The target is the hybrid cluster protein-associated redox disulfide domain-containing protein from Desulfobacula, possibly just one domain of it.

Target sequence: MSGKKKQVQNRITQQMTVLDVVSTCEKTLPVFKEYDAIAGECICCKSLFESIHSVAKKYDFDLQKLLNRLNAAASSNLL

Starting antibody Fv, with heavy (H:) and light (L:) chains each numbered sequentially: VH: EVQLQQSGPELVKPGASVKMSCKASGYTFTYYFDHWVKQKPGQGLEWIGYIVMKDGDTKYNEKFKGKATLTSDKSSSTAYMELSSLASEDSAVYYCARFFFFGLKFYWGQGTLVTVSA VL: NIMMTQSPSSLAVSAGEKVTMSCKSSQSLLRSNNNKSYLAWYQQKPGQSPKLLIYWASTRASGVPDRFTGSGSGTDFTLTISSVQAEDLAVYYCHQFGEISTFGGGTKLEIK

Predicted structure:
């Protein structure tokens, strides 16, 4: 069990739900809209209470790329 | 300020169906759930289900599957609930409540009284 | 299914007194590692629709007076009114919100 190095930051993680993400940062909604086109459906509508990890698995997204996009949108300093 | 207007009271016979409405003004976003909640006189709140205005997707409390049917008209910001095969236990006030994804706002309608009378 | 239990079922206090009421869930309402509990509190005054007071267990909704404080996490939650006013006469409901919603049975507050 290794919980000793935990980054306690305001970062979007794979365990957060879609609702956790959009309700605290509206700037992430455009990212979900881009991925809706790939998914063929409204992710916020279908998966609001699902984790980002589960969403990436369900729609066969690259999880790390999705997390990077969401975190970039949540920051005023885009990377 | 979101204002939800629900349709007027209904007096219906056992075995009939009733369809009630919940209409909103003051916004154009579709990223919200329209929830429906039952409250019998002097009793607590019981969740029926929701419909997502954006894509029409629904979720139901298992207890109300087959009893309640949720639909919507996105162009008029109106949600509907139809209750079928009405019985005395269906007599209650039925609320619509809209849950917006941004800011976690809940807005409630004034309620629709349904009375099932033999 | 998540069961929500509120206590007490009713209480009466004088204006200006502090009130504390409890809400307990049968399962943790934490859904991720961000310490957000999927719990809301509502106030329903006589003859009125419910009104949102608190969400995420402790975040006060817009326009809600500072005397209302939500606390707790996981399974045990508390709503506190620091100095009760006559207008606070209501039934208070907790609500676990998610794909399936559950309300507590309510706590009726009376002012003497």
């Amino acid at each position: 069990m290794s919980g000793k190095k935990k980054q306690v930051q305001n970062r979007i993680t794979q365990q957060m739900t879609v609702l956790d993400v959009v309700s605290t940062c509206e700037k992430t909604l455009p990212v979900f809209k881009e991925y809706d086109a790939i998914a063929g459906e409204c992710i916020c509508c279908k998966s609001l209470f699902e984790s980002i990890h589960s969403v990436a698995k369900k729609y066969d997204f690259d999880l790390q790329k999705l997390l990077n996009r969401l975190n970039a949108a949540a920051s005023s300093n885009l990377l | 300020e979101v204002q939800l207007q629900q349709s007027g009271p209904e007096l219906v016979k056992p075995g009939a169906s009733v369809k009630m409405s919940c209409k909103a003004s003051g916004y154009t976003f579709t990223y919200y759930f329209d929830h429906w909640v039952k409250q019998k006189p002097g009793q607590g709140l019981e969740w029926i289900g929701y419909i997502v205005m954006k894509d029409g997707d629904t979720k139901y409390n298992e207890k109300f599957k087959g009893k309640a049917t949720l639909t919507s008209d996105k162009s008029s910001s109106t949600a509907y609930m139809e209750l079928s095969s009405l019985a005395s236990e269906d007599s209650a006030v039925y609320y619509c409540a809209r849950f917006f994804f941004f800011g976690l706002k809940f807005y409630w309608g004034q309620g629709t009284l349904v009375t099932v009378s033999a | 299914n998540i069961m929500m239990t509120q206590s007490p079922s009713s209480l009466a206090v004088s204006a200006g007194e502090k009130v504390t009421m409890s809400c307990k869930s049968s399962q943790s309402l934490l859904r991720s590692n961000n310490n957000k509990s999927y719990l809301a509190w509502y106030q329903q005054k006589p003859g009125q629709s419910p009104k949102l007071l608190i969400y995420w267990a402790s975040t006060r909704a817009s326009g809600v007076p500072d005397r209302f404080t939500g606390s707790g996490s996981g399974t045990d939650f508390t709503l506190t009114i620091s100095s009760v006013q006559a207008e606070d006469l209501a039934v208070y409901y907790c609500h676990q919100f998610g794909e399936i919603s559950t309300f507590g049975g309510g706590t009726k507050l009376e002012i003497k």

Nothing here has been tested at the bench: all structures and changes in binding are computed predictions.

## Round 1: H:31 and H:99

With H:Y31->H and H:F99->T, the binder is expected to bind far less tightly. In the starting design, our first template, H:Y31 rests against target L29, K33 and C44, and H:F99 against target L19. The variant cannot be placed reliably. Both replacements are smaller and more polar, so lost hydrophobic contact is a plausible cause.

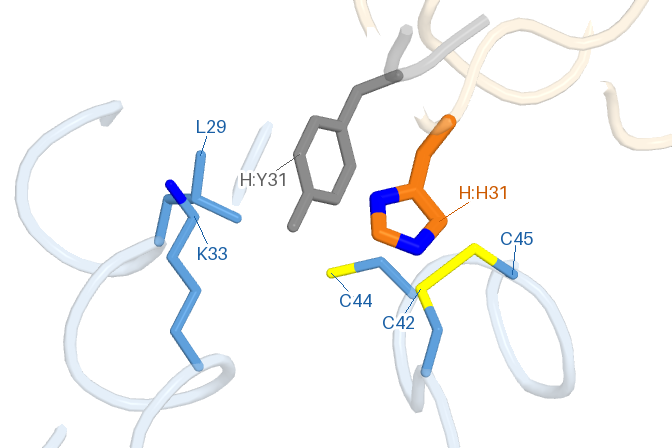
H:Y31->H laid onto the template's pose near target L29, K33, C44 and C45, with the old side chain gray, the new one orange and target residues blue. Only one of the repeated predictions is pictured each time, with dashes for its possible hydrogen bonds; some don't hold up in repeat predictions, and the text doesn't count them.

## Round 2: H:104, L:33 and L:98

The variant carrying H:L104->I, L:N33->Q and L:G98->Q is predicted to associate much less readily than the template. H:L104 originally meets target L19 and S23, while L:N33 and L:G98 graze target Q15 and F49, respectively. No dependable pose emerges. Glutamine may be too large where glycine was, but the three effects cannot be separated.

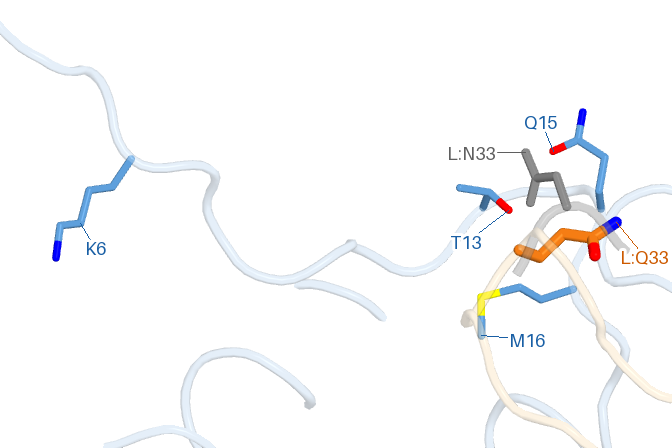
L:N33->Q near target K6, T13, Q15 and M16.

## Round 3: H:54 and H:55

With H:K54->R and H:D55->E, the modelled association deteriorates. Both original CDR-H2 residues touch target C45, and H:D55 forms a salt bridge with target K46. The longer glutamate reaches target C42 and C45 but loses that bridge, while the arginine sits near the positive target K33. Both charges are conserved, yet they appear less well placed.

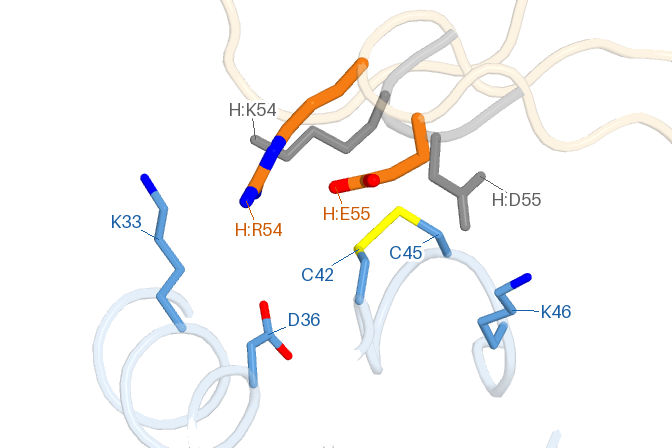
H:K54->R and H:D55->E near target K33, C42, C45 and K46.

## Round 4: H:52 and H:101

Between the template and the variant with H:V52->L and H:F101->D, the better predicted binder is the template, by far. H:V52 contacts target C45, and H:F101 covers target C44 and L48. The variant's position is uncertain, but burying a carboxylate against such nonpolar side chains is usually costly.

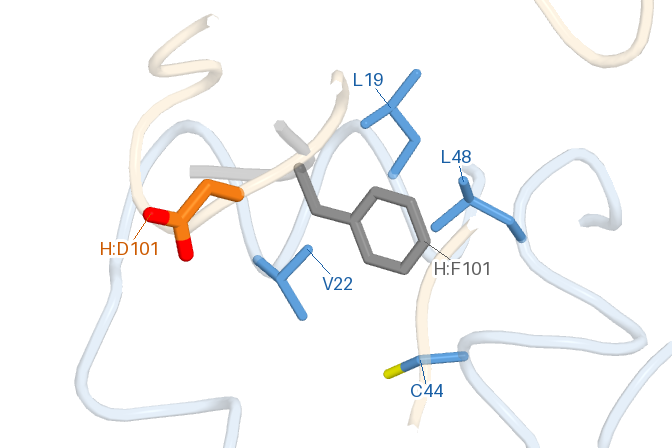
H:F101->D near target L19, V22, C44 and L48.

## Round 5: H:104 and L:34

The H:L104->V, L:N34->I variant binds more tightly than the template in the prediction. The valine keeps target L19 but gives up S23. In CDR-L1, isoleucine trades a hydrogen bond to target D20 for packing against M16, D20 and T24. H:F101 also gains target V22 and L29, although H:Y31 and H:F33 lose some contacts. Broader nonpolar contact may explain the gain, and both substitutions enter the template.

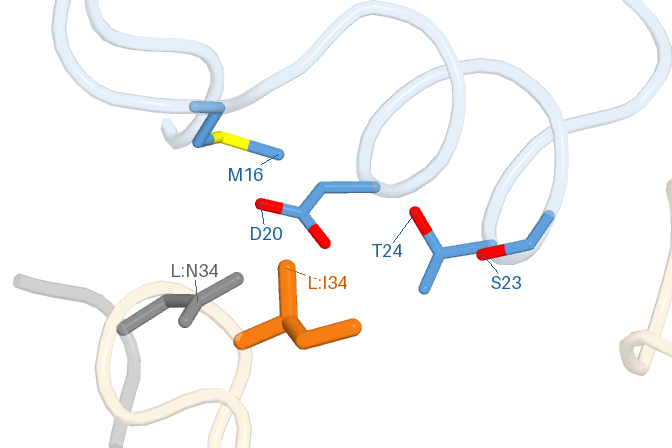
L:N34->I near target M16, D20, S23 and T24.

## Round 6: H:99 and L:38

What H:F99->Y and L:Y38->F do is sharply reduce predicted binding. Both template rings touch target L19, and L:Y38 also hydrogen-bonds to target S23 and to the side chain and backbone of D20. The variant has no trustworthy pose. The pair removes a well-used hydroxyl and adds another beside a leucine, and either change could hurt.

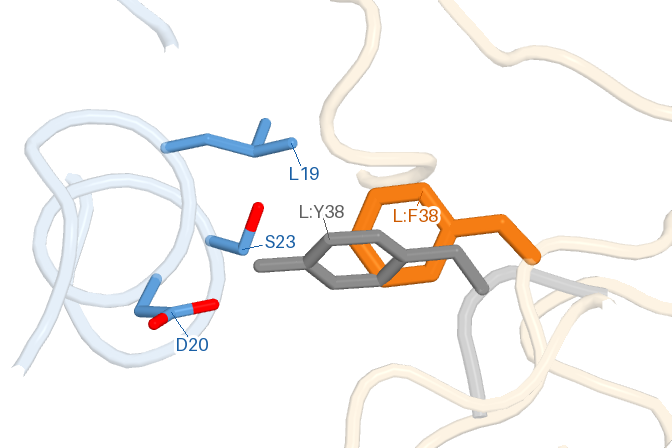
L:Y38->F near target L19, D20 and S23.

## Round 7: H:100 and L:36

With H:F100->D and L:K36->R, the binder is expected to bind less tightly. Position H:100 has no lasting target contact either way. L:K36 only brushes target T24, whereas arginine hydrogen-bonds to the backbone of target S23. However, H:G103 loses its backbone hydrogen bond to that residue, and H:F102 and L:W56 lose target T24. The new bond apparently does not repay these losses.

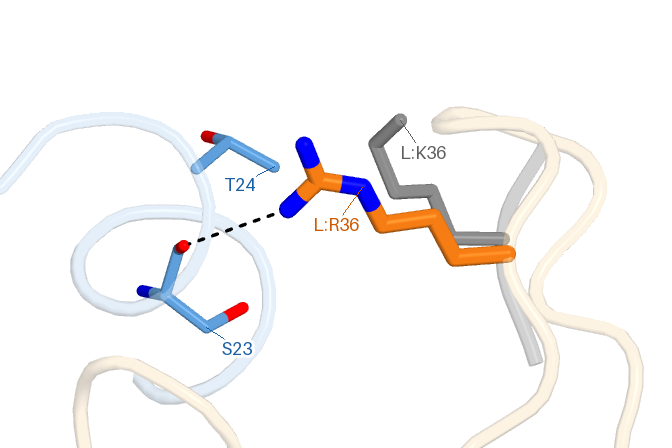
L:K36->R near target S23 and T24.

## Round 8: H:105, L:36 and L:97

The variant carrying H:K105->A, L:K36->R and L:F97->V is predicted to associate far less readily. In the template, H:K105 makes no sustained target contact and L:K36 skims target T24, but L:F97 lies against target L19 and F49. The new complex is too uncertain to read, though shrinking that ring could leave a hydrophobic gap.

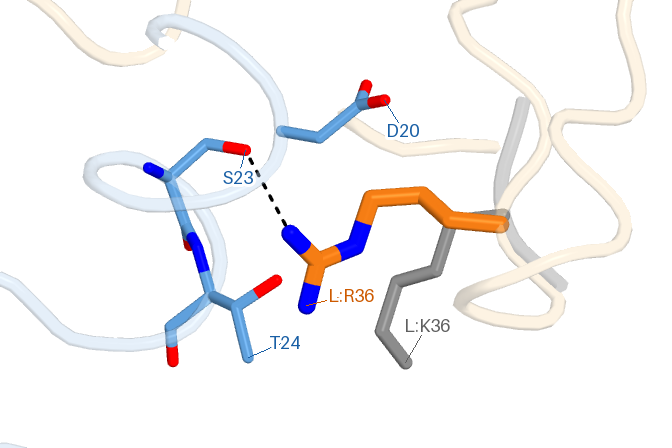
L:K36->R near target D20, S23 and T24.

## Round 9: H:101 and H:102

With H:F101->L and H:F102->L, the computed association weakens. At H:101, leucine keeps target V22 and L48 but no longer reaches L29 or C44. At H:102, packing against target T24 and E26 gives way to glancing contact with V22, S23 and E26. Shrinking both CDR-H3 rings at once probably leaves this surface underfilled.

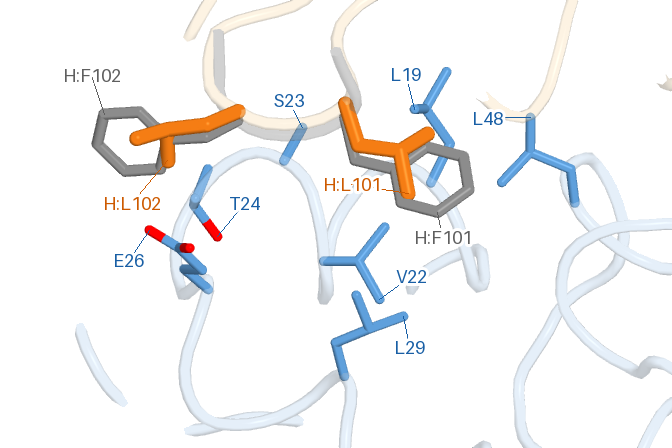
H:F101->L and H:F102->L near target V22, E26, L29 and L48.

## Round 10: H:32, H:54 and L:36

Of the template and the variant with H:Y32->L, H:K54->L and L:K36->R, the template is predicted to be much the better binder. L:R36 gains a salt bridge with target D20 and a hydrogen bond to T24, and H:L54 picks up target C45. But H:32 loses target C42 and C45, and H:F33, H:F101 and H:F102 each shed contact. The lost aromatic packing may outweigh the new polar bonds.

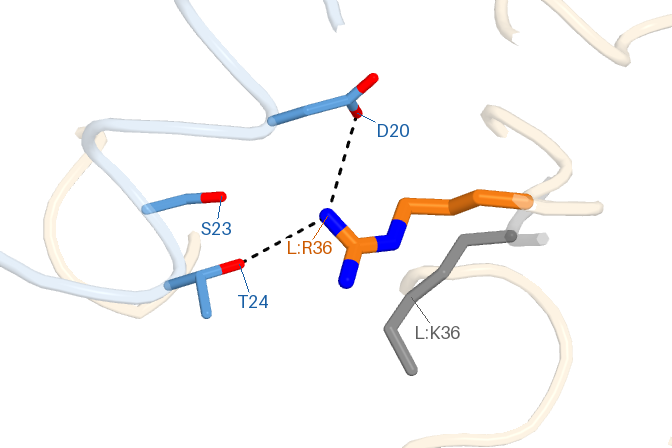
L:K36->R near target D20, S23 and T24, with the template laid onto the variant's pose.

## Round 11: H:101, L:33 and L:34

The H:F101->W, L:N33->A, L:I34->L variant is modelled as binding far less tightly. Both light-chain positions keep their target partners. Tryptophan holds target C44 and L48 but loses V22 and L29, and L:Y38 loses its hydrogen bond to the target D20 backbone. The larger ring may fit poorly, though it is not tested alone.

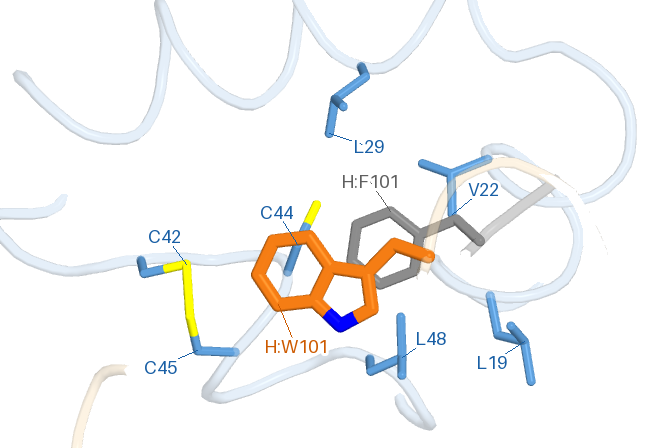
H:F101->W near target V22, L29, C44 and L48.

## Round 12: H:29, H:33 and H:104

Together, H:F29->Y, H:F33->D and H:V104->D greatly reduce predicted binding. H:F29 only grazes target K33, but H:F33 contacts target C45 and L48, and H:V104 contacts target L19. No reliable pose is found. As in round 4, aspartate replaces side chains that cover nonpolar surface, a likely source of the loss.

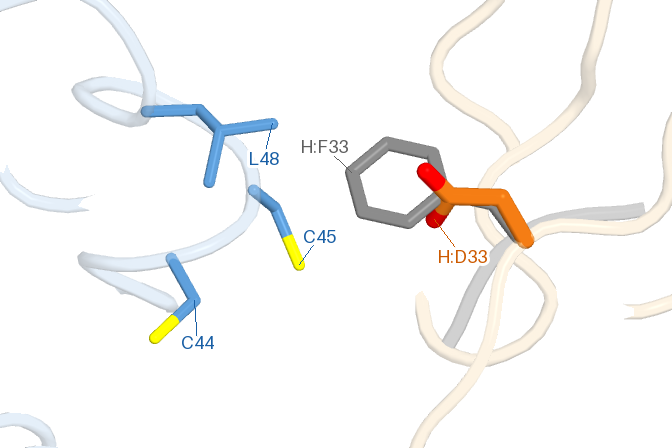
H:F33->D laid onto the template's pose near target C44, C45 and L48.

## Round 13: H:30, H:57 and H:102

With H:T30->D, H:D57->T and H:F102->L, the binder is expected to bind more tightly. H:30 has no persistent target contact before or after. H:T57 replaces a salt bridge to target K46 with a hydrogen bond, and H:102 shifts from target T24 and E26 to V22, E26 and L29. Unlike in round 9, this leucine has H:F101 beside it, which may help it settle. Credit cannot be divided, and all three substitutions join the template.

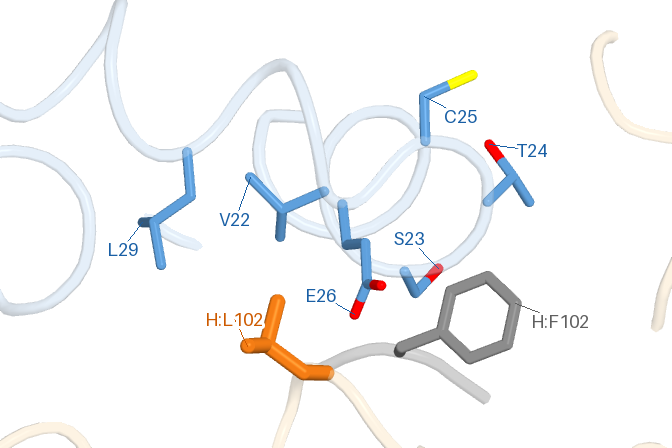
H:F102->L near target V22, T24, E26 and L29.

## Round 14: H:31, L:38 and L:98

The variant carrying H:Y31->F, L:Y38->L and L:G98->T is predicted to associate much less readily. H:31 exchanges target K33, C42 and C45 for C44, while L:98 remains in slight contact with target F49. Leucine at L:38 loses the hydrogen bonds to target D20 and S23 and scarcely reaches L19. Together with round 6, this suggests that the L:Y38 hydroxyl matters.

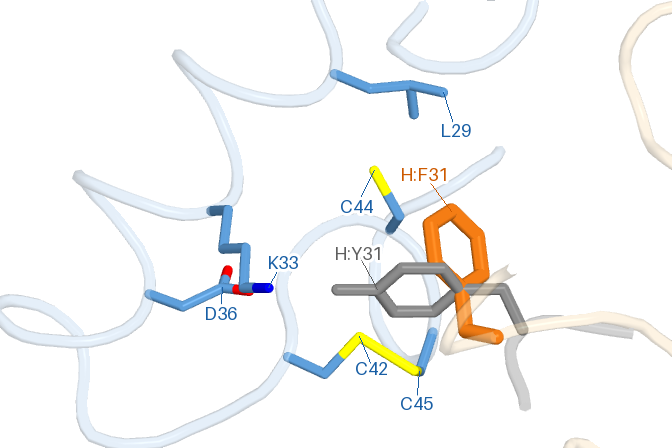
H:Y31->F near target K33, C42, C44 and C45.

## Round 15: H:31, H:54 and H:103

With H:Y31->P, H:K54->L and H:G103->T, the predicted association seems to hold. Proline touches target L29 instead of K33, C42 and C45, and leucine keeps target C45 but drops C42. H:103 has no stable target contact in either form. H:F33 gains target F49, but other contacts lapse, so the contacts do not explain the tie. The template stays.

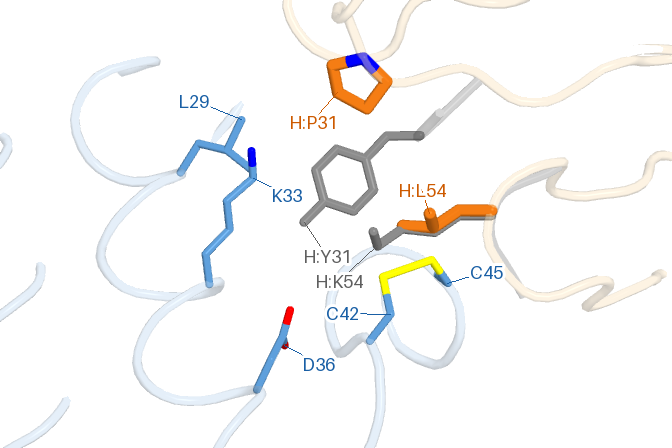
H:Y31->P and H:K54->L near target L29, K33, C42 and C45.

## What this target wants

The best design is the round 13 template, carrying H:T30->D, H:D57->T, H:F102->L, H:L104->V and L:N34->I. It is predicted to bind far better than the start, with a confidently modelled interface.

Final sequence: VH: EVQLQQSGPELVKPGASVKMSCKASGYTFDYYFDHWVKQKPGQGLEWIGYIVMKDGTTKYNEKFKGKATLTSDKSSSTAYMELSSLASEDSAVYYCARFFFLGVKFYWGQGTLVTVSA VL: NIMMTQSPSSLAVSAGEKVTMSCKSSQSLLRSNINKSYLAWYQQKPGQSPKLLIYWASTRASGVPDRFTGSGSGTDFTLTISSVQAEDLAVYYCHQFGEISTFGGGTKLEIK

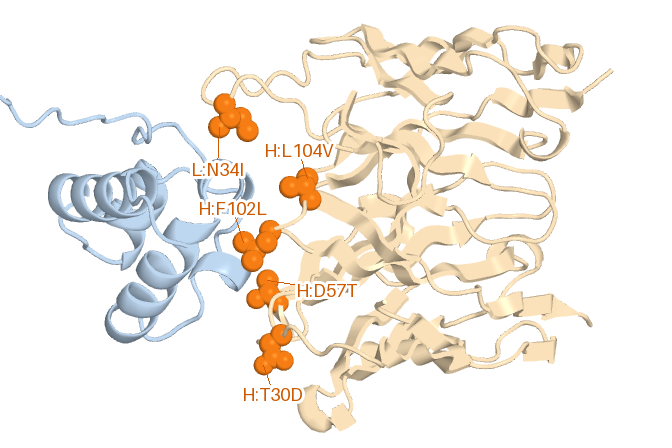
The final complex, with the target pale blue, the binder pale orange and side chains that differ from the start as orange spheres.

Every round combines substitutions, so preferences at single positions are inferences. The predictions favor nonpolar cover for the target's hydrophobic surface: H:F101 across V22, L29, C44 and L48, H:F99 against L19, and H:F33 against C45 and L48. Around these rings, aliphatic side chains suit H:102, H:104 and L:34, the last lying against target D20 and T24.

The favored polar contacts are tyrosine at L:38, bonding to target D20 and S23, and aspartate at H:55, pairing with target K46 alongside H:T57. L:R31 adds a salt bridge to target D20. H:31 and H:54 appear more tolerant, at least in one combination.

The predictions argue against placing aspartate on the hydrophobic surface, resizing H:F101, removing the L:Y38 hydroxyl, or giving up established packing for a new polar bond.